# Side-chain swaps in a minibinder against a Saprolegniaceae arsenate reductase

Target, arsenate reductase from Saprolegniaceae: MPATLYQNPLCNKCCTAKAMLLKYNEERPDESKLDYQVFEYLHVSWTREMLEDILAKIVPGEKSPSPLVMMRKIESEFTDLGLDKLDPVADRLRLLDAMIAHPILIERPIFIVDDKAVVARPADRIFELLS

Starting minibinder, 94 residues: SSKAERLFRAVYDVFTGDEKADDQKSAADALAKALEKAGFSVRPGQKMRALEIAREAYVDVMYLRHPKPSGEAEVKDRLLNRLVKEGVLDAGSQ

In silico complex, binder last:
Amino acid sequence: MPATLYQNPLCNKCCTAKAMLLKYNEERPDESKLDYQVFEYLHVSWTREMLEDILAKIVPGEKSPSPLVMMRKIESEFTDLGLDKLDPVADRLRLLDAMIAHPILIERPIFIVDDKAVVARPADRIFELLS
Amino acid sequence: SSKAERLFRAVYDVFTGDEKADDQKSAADALAKALEKAGFSVRPGQKMRALEIAREAYVDVMYLRHPKPSGEAEVKDRLLNRLVKEGVLDAGSQ
């Protein structure tokens, strides 16, 4: 399966992560190049299943990783929707549903390779998933 | 060089910073501000070009650290020279 980058082309860390993937592949022979896809996360129709899968890859071995690890808490929507006052354990599904209804609440970039994922802030965290 | 090291530290801090407004224009403004504080004057209209060139150097340095740290000083020197040569920084920057 190809690797995945969820990004916004106007975001500096996303542009930097893309430049790093390009550099990574340019330095490798063709048979070793990483195959990857780029998606604009604001245009994805997110589901609970998709978010749970990403969380499991970000925090491997944790049965119910906190949705907060993939949330963009600096967005005004986070405070305006009262998400900052939620219990991330008791209100876990409310946090997931907030990201589904308001994708701007999802932190970016997110980079996924096989069973691992990172929130690439800073962008060079993508190298944690590459050899 | 110490000048190239000072330049790159400003670049590094911008690209690793967890800023609230991190769109390309905001990043270019932050970079120009960090460069001015470090003694490098960005010429009018050149903030976005500075960001693009700085990104290349940041990517190169971080890629060199991926296998093992090596060759970073040369990348930092090339960054300084390129920014001056392309007219992004004033030649008299300190």

The site ran along a target helix bearing Asn12, Thr16, Ala19, Met20 and Lys23, with Asp124 and Phe127 alongside and Arg72, Arg108 and Arg121 in nearby loops. The binder laid its third helix against the helical surface, while the loop after its first helix faced the arginines.

Every structure, gain, loss and tie described here was computed rather than measured. Each variant was made from, and compared with, the incumbent, the best design up to that point.

## Phenylalanine 15 to leucine and tyrosine 58 to aspartate

This variant underperformed the starting design by a wide margin in silico. Binder Phe15 and Tyr58 had both rested against target Thr16, and Tyr58 had also covered target Met20 and hydrogen-bonded to Asp124. Both smaller replacements only grazed the target. Placing a carboxylate near target Asp124 may have added repulsion, but neither swap was tested alone.

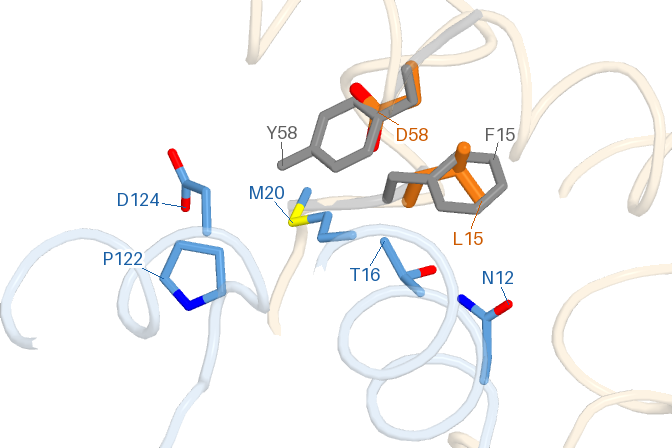
Binder tyrosine 58 to aspartate and phenylalanine 15 to leucine near target Thr16, Met20 and Asp124, with old side chains gray, new ones orange and target residues blue. Here and below, any dashes link polar atoms that lie close in one sampled model; a bond that most other predictions lack is treated as absent in the text.

## Phenylalanine 15 to arginine and lysine 20 to asparagine

By the model, this pair was far less likely to bind. Binder Arg15 lay against target Pro122 instead of Thr16. Binder Lys20 had leaned on target Ile74 and made a backbone hydrogen bond to Arg72, whereas the shorter asparagine merely brushed Ile74. Binder Gly17 also lost its bond to target Lys13, suggesting that the loop had loosened.

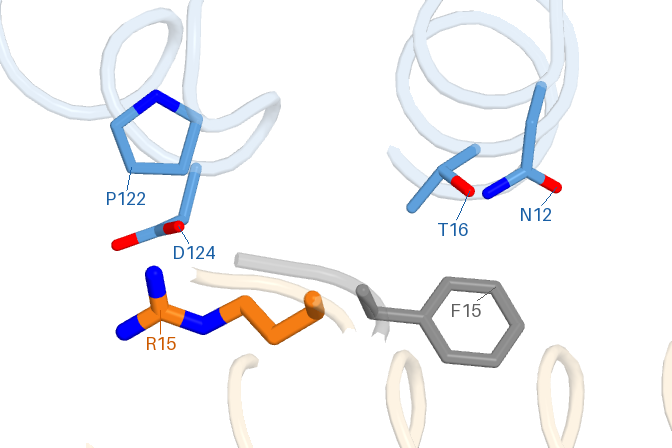
Binder phenylalanine 15 to arginine, with target Thr16 and Pro122.

## Glutamate 19 to valine and methionine 62 to phenylalanine

The variant underperformed in silico. Binder residue 19 was peripheral before and after. Phe62 kept the methionine's contacts with target Met20 and Asp124 and added Phe127, but binder Thr16 left target Pro122. A rigid ring may have fitted less well than a flexible chain, though the valine also removed a negative charge near target Arg121.

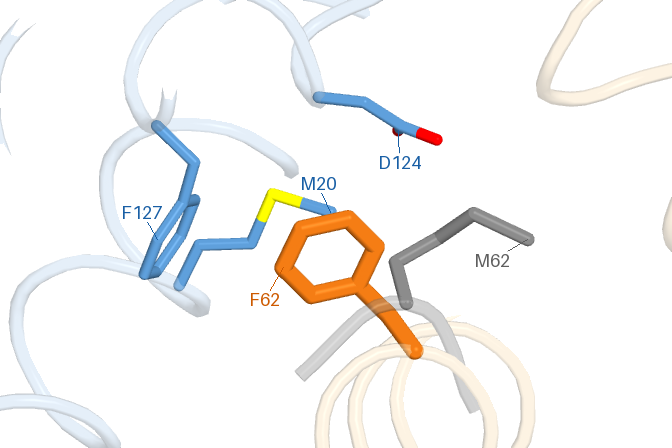
Binder methionine 62 to phenylalanine, with target Met20, Asp124 and Phe127.

## Lysine 20 to tyrosine and valine 59 to leucine

Binding became less likely, by the model. Binder Tyr20 gave up target Arg72 and Ile74 for glancing contact with Asn12 and Lys13. Binder Leu59 still sat on target Ala19 and Met20 but, despite its greater length, lost Lys23. Either loss could have mattered.

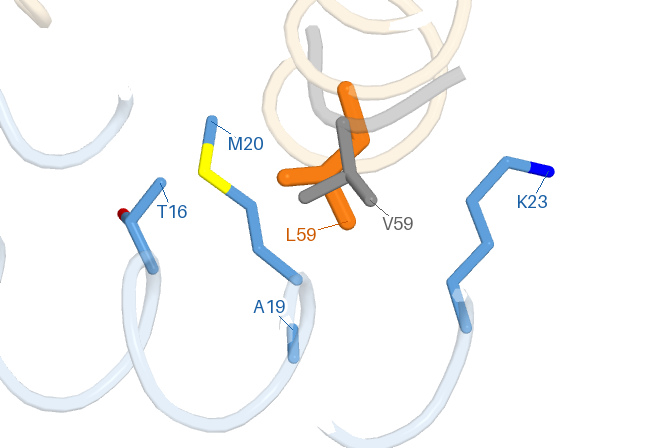
Binder valine 59 to leucine, with target Ala19, Met20 and Lys23.

## Glycine 17 to tyrosine

This swap tied with the incumbent in silico. Binder Gly17's backbone bond to target Lys13 disappeared, the tyrosine found no lasting partner, and binder Lys20 let go of target Arg72 and Ile74. Binder Glu19 took over Asp18's salt bridge to target Arg121, which may have compensated.

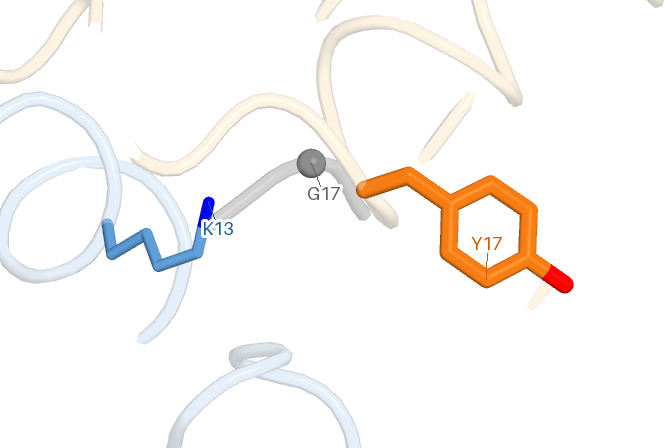
Binder glycine 17 to tyrosine, with target Lys13.

## Phenylalanine 15 to threonine and histidine 66 to phenylalanine

Together these swaps underperformed in silico. Binder Phe66 extended the histidine's contact with target Phe127 to Leu130 and Ser131. However, the small Thr15 only skimmed target Lys13 and Thr16, and binder Arg55 lost its hydrogen bond to that threonine. Losses at the center of the site plausibly outweighed gains at its edge.

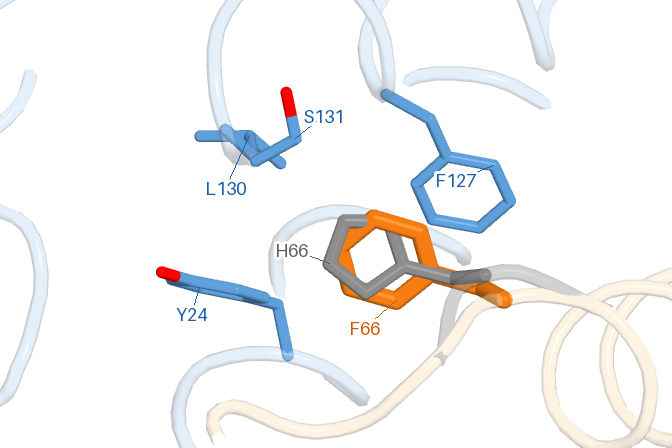
Binder histidine 66 to phenylalanine, with target Phe127, Leu130 and Ser131.

## Glycine 17 to serine and tyrosine 58 to threonine

By the model, the variant was about as likely to bind as the incumbent. Binder Ser17 preserved the backbone bond to target Lys13, while Thr58 lost all the tyrosine's contacts. Binder Tyr63 gained contact with target Met20, and binder Phe15 with target Asn12, perhaps making up the difference. Tyr58 therefore looked replaceable, at least in this pairing.

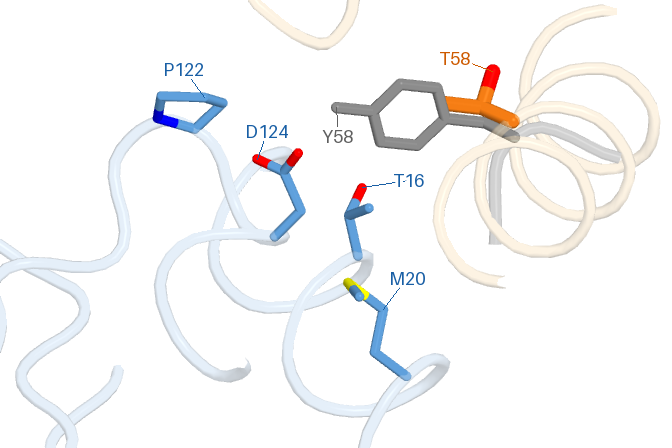
Binder tyrosine 58 to threonine, with target Thr16, Met20 and Asp124.

## Proline 67 to serine

The serine variant outperformed the starting design in silico and became the incumbent. Neither residue made steady contact with the target. One turn away, though, binder Tyr63 left target Glu27, settled against Met20 and hydrogen-bonded to the backbone of Met20 and Tyr24. Proline lacks the amide hydrogen that helices use, so its removal may have relaxed the end of the binder's third helix.

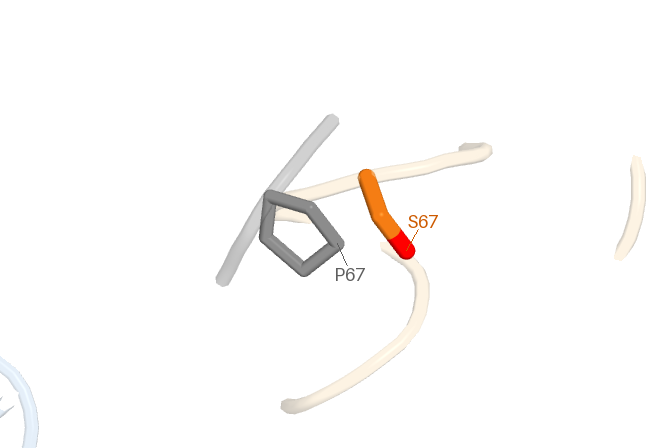
Binder proline 67 to serine, with no target residue close enough to be drawn.

## Methionine 62 to glutamine

Glutamine underperformed the new incumbent in silico. It retained the contacts with target Met20 and Asp124 and even added a hydrogen bond to Asp124, while binder Tyr63 lost its recently gained contacts. The new bond may not have repaid the cost of putting a polar amide against the nonpolar target Met20.

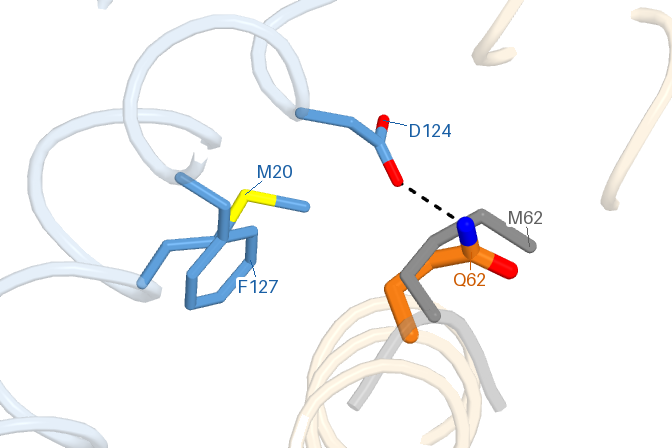
Binder methionine 62 to glutamine, with target Met20, Asp124 and Phe127.

## Tyrosine 63 to leucine

The modelled likelihood of binding hardly moved. Leucine lost target Met20 and both backbone hydrogen bonds, but kept Lys23, Tyr24 and Phe127 and reached Glu27. Binder His66 gained a bond to the backbone of target Ser131. Nonpolar bulk seemed sufficient at position 63.

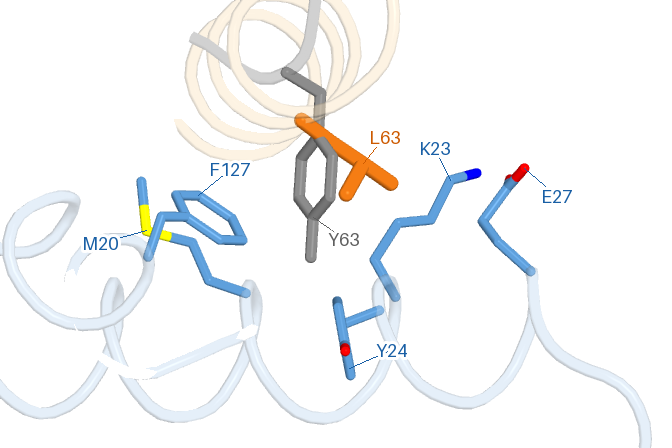
Binder tyrosine 63 to leucine, with target Met20, Lys23, Tyr24 and Phe127.

## Glycine 17 to tyrosine, alongside serine 67

On this background, the swap again matched the incumbent in silico. The bond to target Lys13 vanished, as did links from binder Phe15 to target Thr16, binder Lys20 to target Arg72 and binder Tyr58 to target Asp124. Binder Glu19 paired with target Arg121 and binder His66 with target Ser131, possibly offsetting those losses.

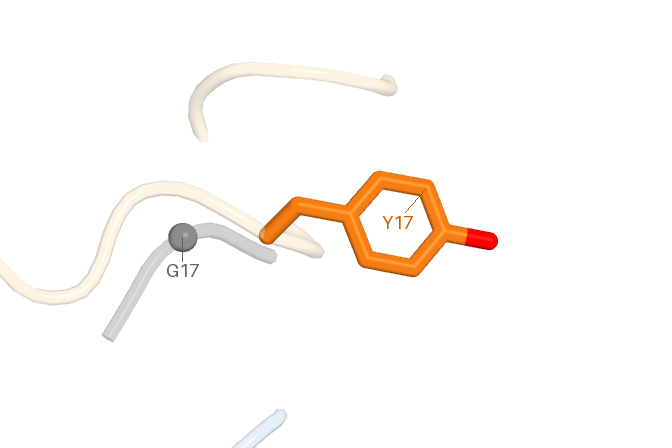
Binder glycine 17 to tyrosine, with no target residue near enough to appear.

## Glycine 17 to glutamine and glutamine 24 to valine

This pair was about as likely to bind as the incumbent, by the model. Binder Gln17 kept the backbone bond to target Lys13, and Val24 kept the one to target Leu10. Valine exchanged the glutamine's packing against target Leu10 and Cys15, and its bond to Asn12, for simple contact with Asn12. Main-chain bonds can survive a change of side chain, which may explain the tolerance.

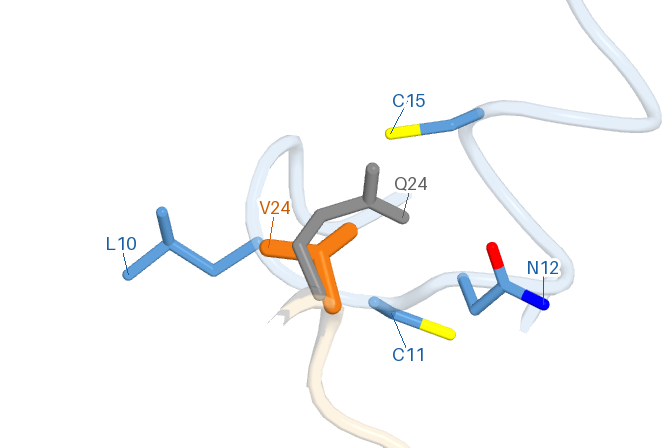
Binder glutamine 24 to valine, with target Leu10, Asn12 and Cys15.

## Alanine 27 to proline and arginine 55 to leucine

The variant fell far below the incumbent in silico. Binder Arg55 had hydrogen-bonded to target Asn12 and Thr16 while lying against Cys15 and Thr16; leucine, with no polar tip, retained only the packing against Thr16. Binder Pro27 still met target Asn12, but binder Asp22 lost its backbone bond to that residue. Both the missing arginine and a proline within the second helix could have disturbed this polar network.

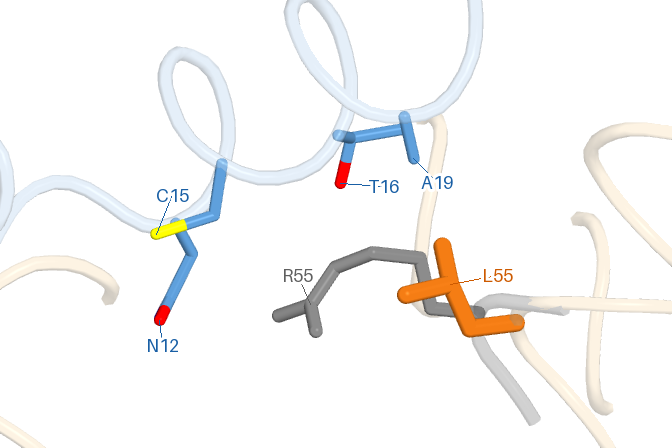
Binder arginine 55 to leucine, with target Asn12, Cys15 and Thr16.

## Alanine 27 to glutamine

In silico, glutamine performed much like alanine. Both rested against target Asn12, and no other contact changed. The position apparently had room for a longer polar side chain but offered it no new partner.

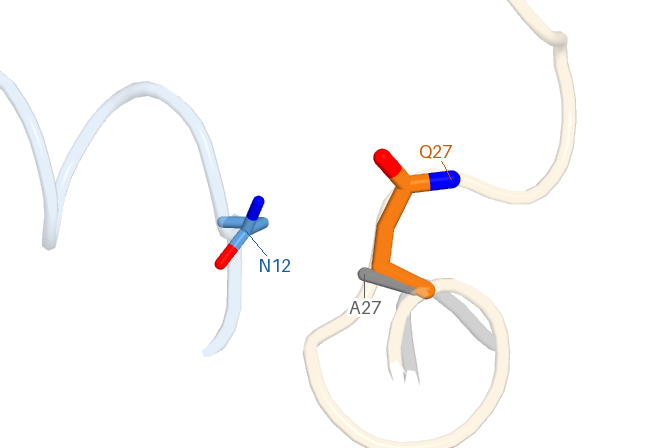
Binder alanine 27 to glutamine, with target Asn12.

## Proline 69 to alanine and leucine 79 to phenylalanine

By the model, this variant was more likely to bind, and both swaps were carried forward with Ser67. Neither position held a steady target contact before or after: 69 lay in a binder loop and 79 in the fourth helix. Binder Arg55 gained target Ala19 and binder His66 bonded to target Ser131, while binder Tyr63 traded its Met20 contact and backbone bonds for target Glu27. The contacts did not clearly explain the gain, which may have come from the binder's own fold.

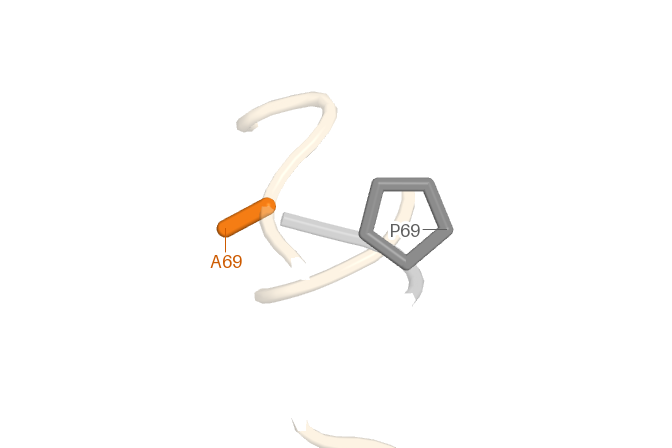
Binder proline 69 to alanine, with the old binder laid onto the new pose and no target residue close enough to be drawn.

## Aspartate 23 to serine

The swap made no clear difference in silico. Both side chains only brushed the target around Leu10 and Asn12. Binder Lys20 lost its bond to target Arg72, and binder Gln24 its bond to target Asn12, so neither link appeared essential.

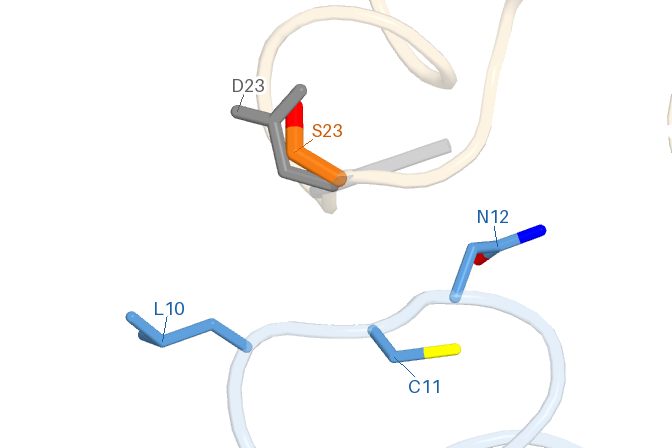
Binder aspartate 23 to serine, with target Leu10, Cys11 and Asn12.

## Leucine 51 to glutamate and arginine 55 to phenylalanine

These swaps left the binder much less likely to bind, by the model. Binder residue 51 remained at the fringe of target Asn12. Phe55 covered target Cys15, Thr16 and Ala19 as arginine had, but could not supply its hydrogen bonds, and binder Gln24 lost its bonds to target Leu10 and Asn12. Packing alone seemed insufficient here, although the new glutamate may have contributed.

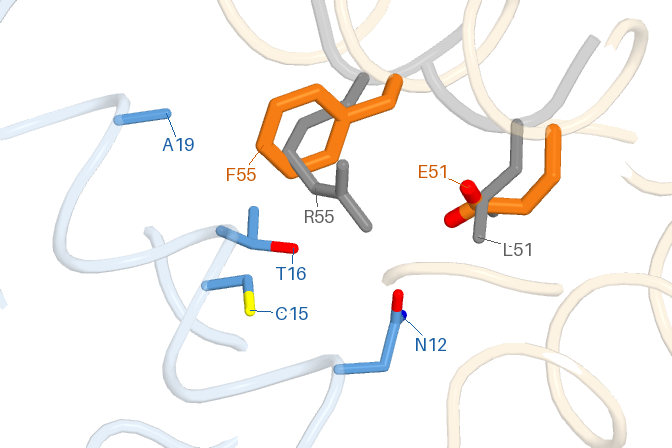
Binder arginine 55 to phenylalanine and leucine 51 to glutamate, with target Asn12, Cys15, Thr16 and Ala19.

## Methionine 62 to tryptophan

Tryptophan underperformed heavily in silico. It kept target Met20 and Asp124, reached Phe127 and hydrogen-bonded to Asp124. Meanwhile, binder Val59 lost target Ala19, and the more distant binder Lys20 and Gln24 each lost a hydrogen bond. The bulky ring may have gained local contact at the expense of the overall fit.

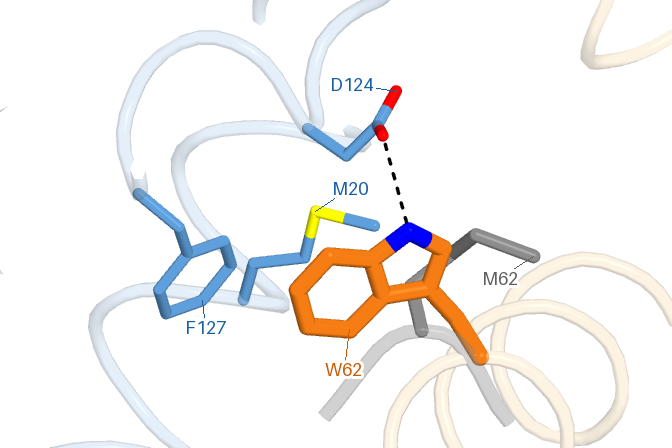
Binder methionine 62 to tryptophan, with target Met20, Asp124 and Phe127.

## The final design and what the target asks of a binder

The best design combined proline 67 to serine, proline 69 to alanine and leucine 79 to phenylalanine. It far outperformed the start in silico, with a confidently predicted interface.

Final minibinder: SSKAERLFRAVYDVFTGDEKADDQKSAADALAKALEKAGFSVRPGQKMRALEIAREAYVDVMYLRHSKASGEAEVKDRFLNRLVKEGVLDAGSQ

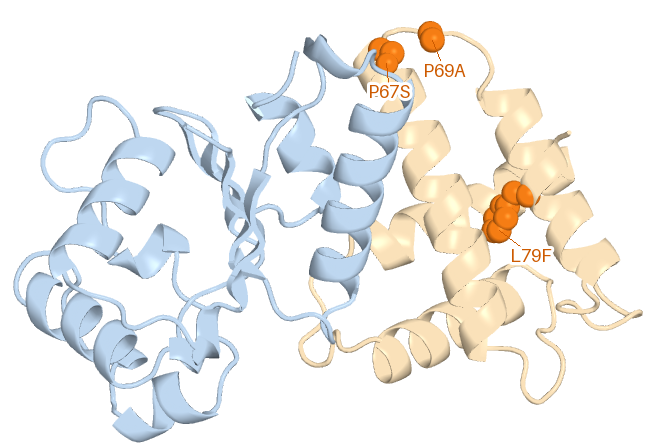
The whole final complex, with the target pale blue, the binder pale orange and side chains that differ from the start as orange spheres.

The predictions favored keeping the central contacts and refining the binder behind them. Binder Arg55 supplied both packing and hydrogen bonds at target Asn12 and Thr16, with binder Phe15 adding an aromatic face against that threonine. Every variant replacing either residue underperformed, though always with a second swap. Against target Met20, a flexible nonpolar methionine at binder position 62 was preferred, with a compact valine at 59 on weaker evidence. Position 63 accepted tyrosine or leucine against target Tyr24 and Phe127.

Acidic binder residues complemented the target's positive charges: Asp22 met Arg72, Arg108 and Arg121, Asp18 met Arg121, and Asp60 met Lys23. These three were never swapped, so their importance remained untested. Binder positions 17, 23, 24 and 27 tolerated at least some change.

The predictions argued against proline at binder position 67, nonpolar replacements at 55, smaller or charged residues at 15, and amides or large rings at 62, even when these added contacts.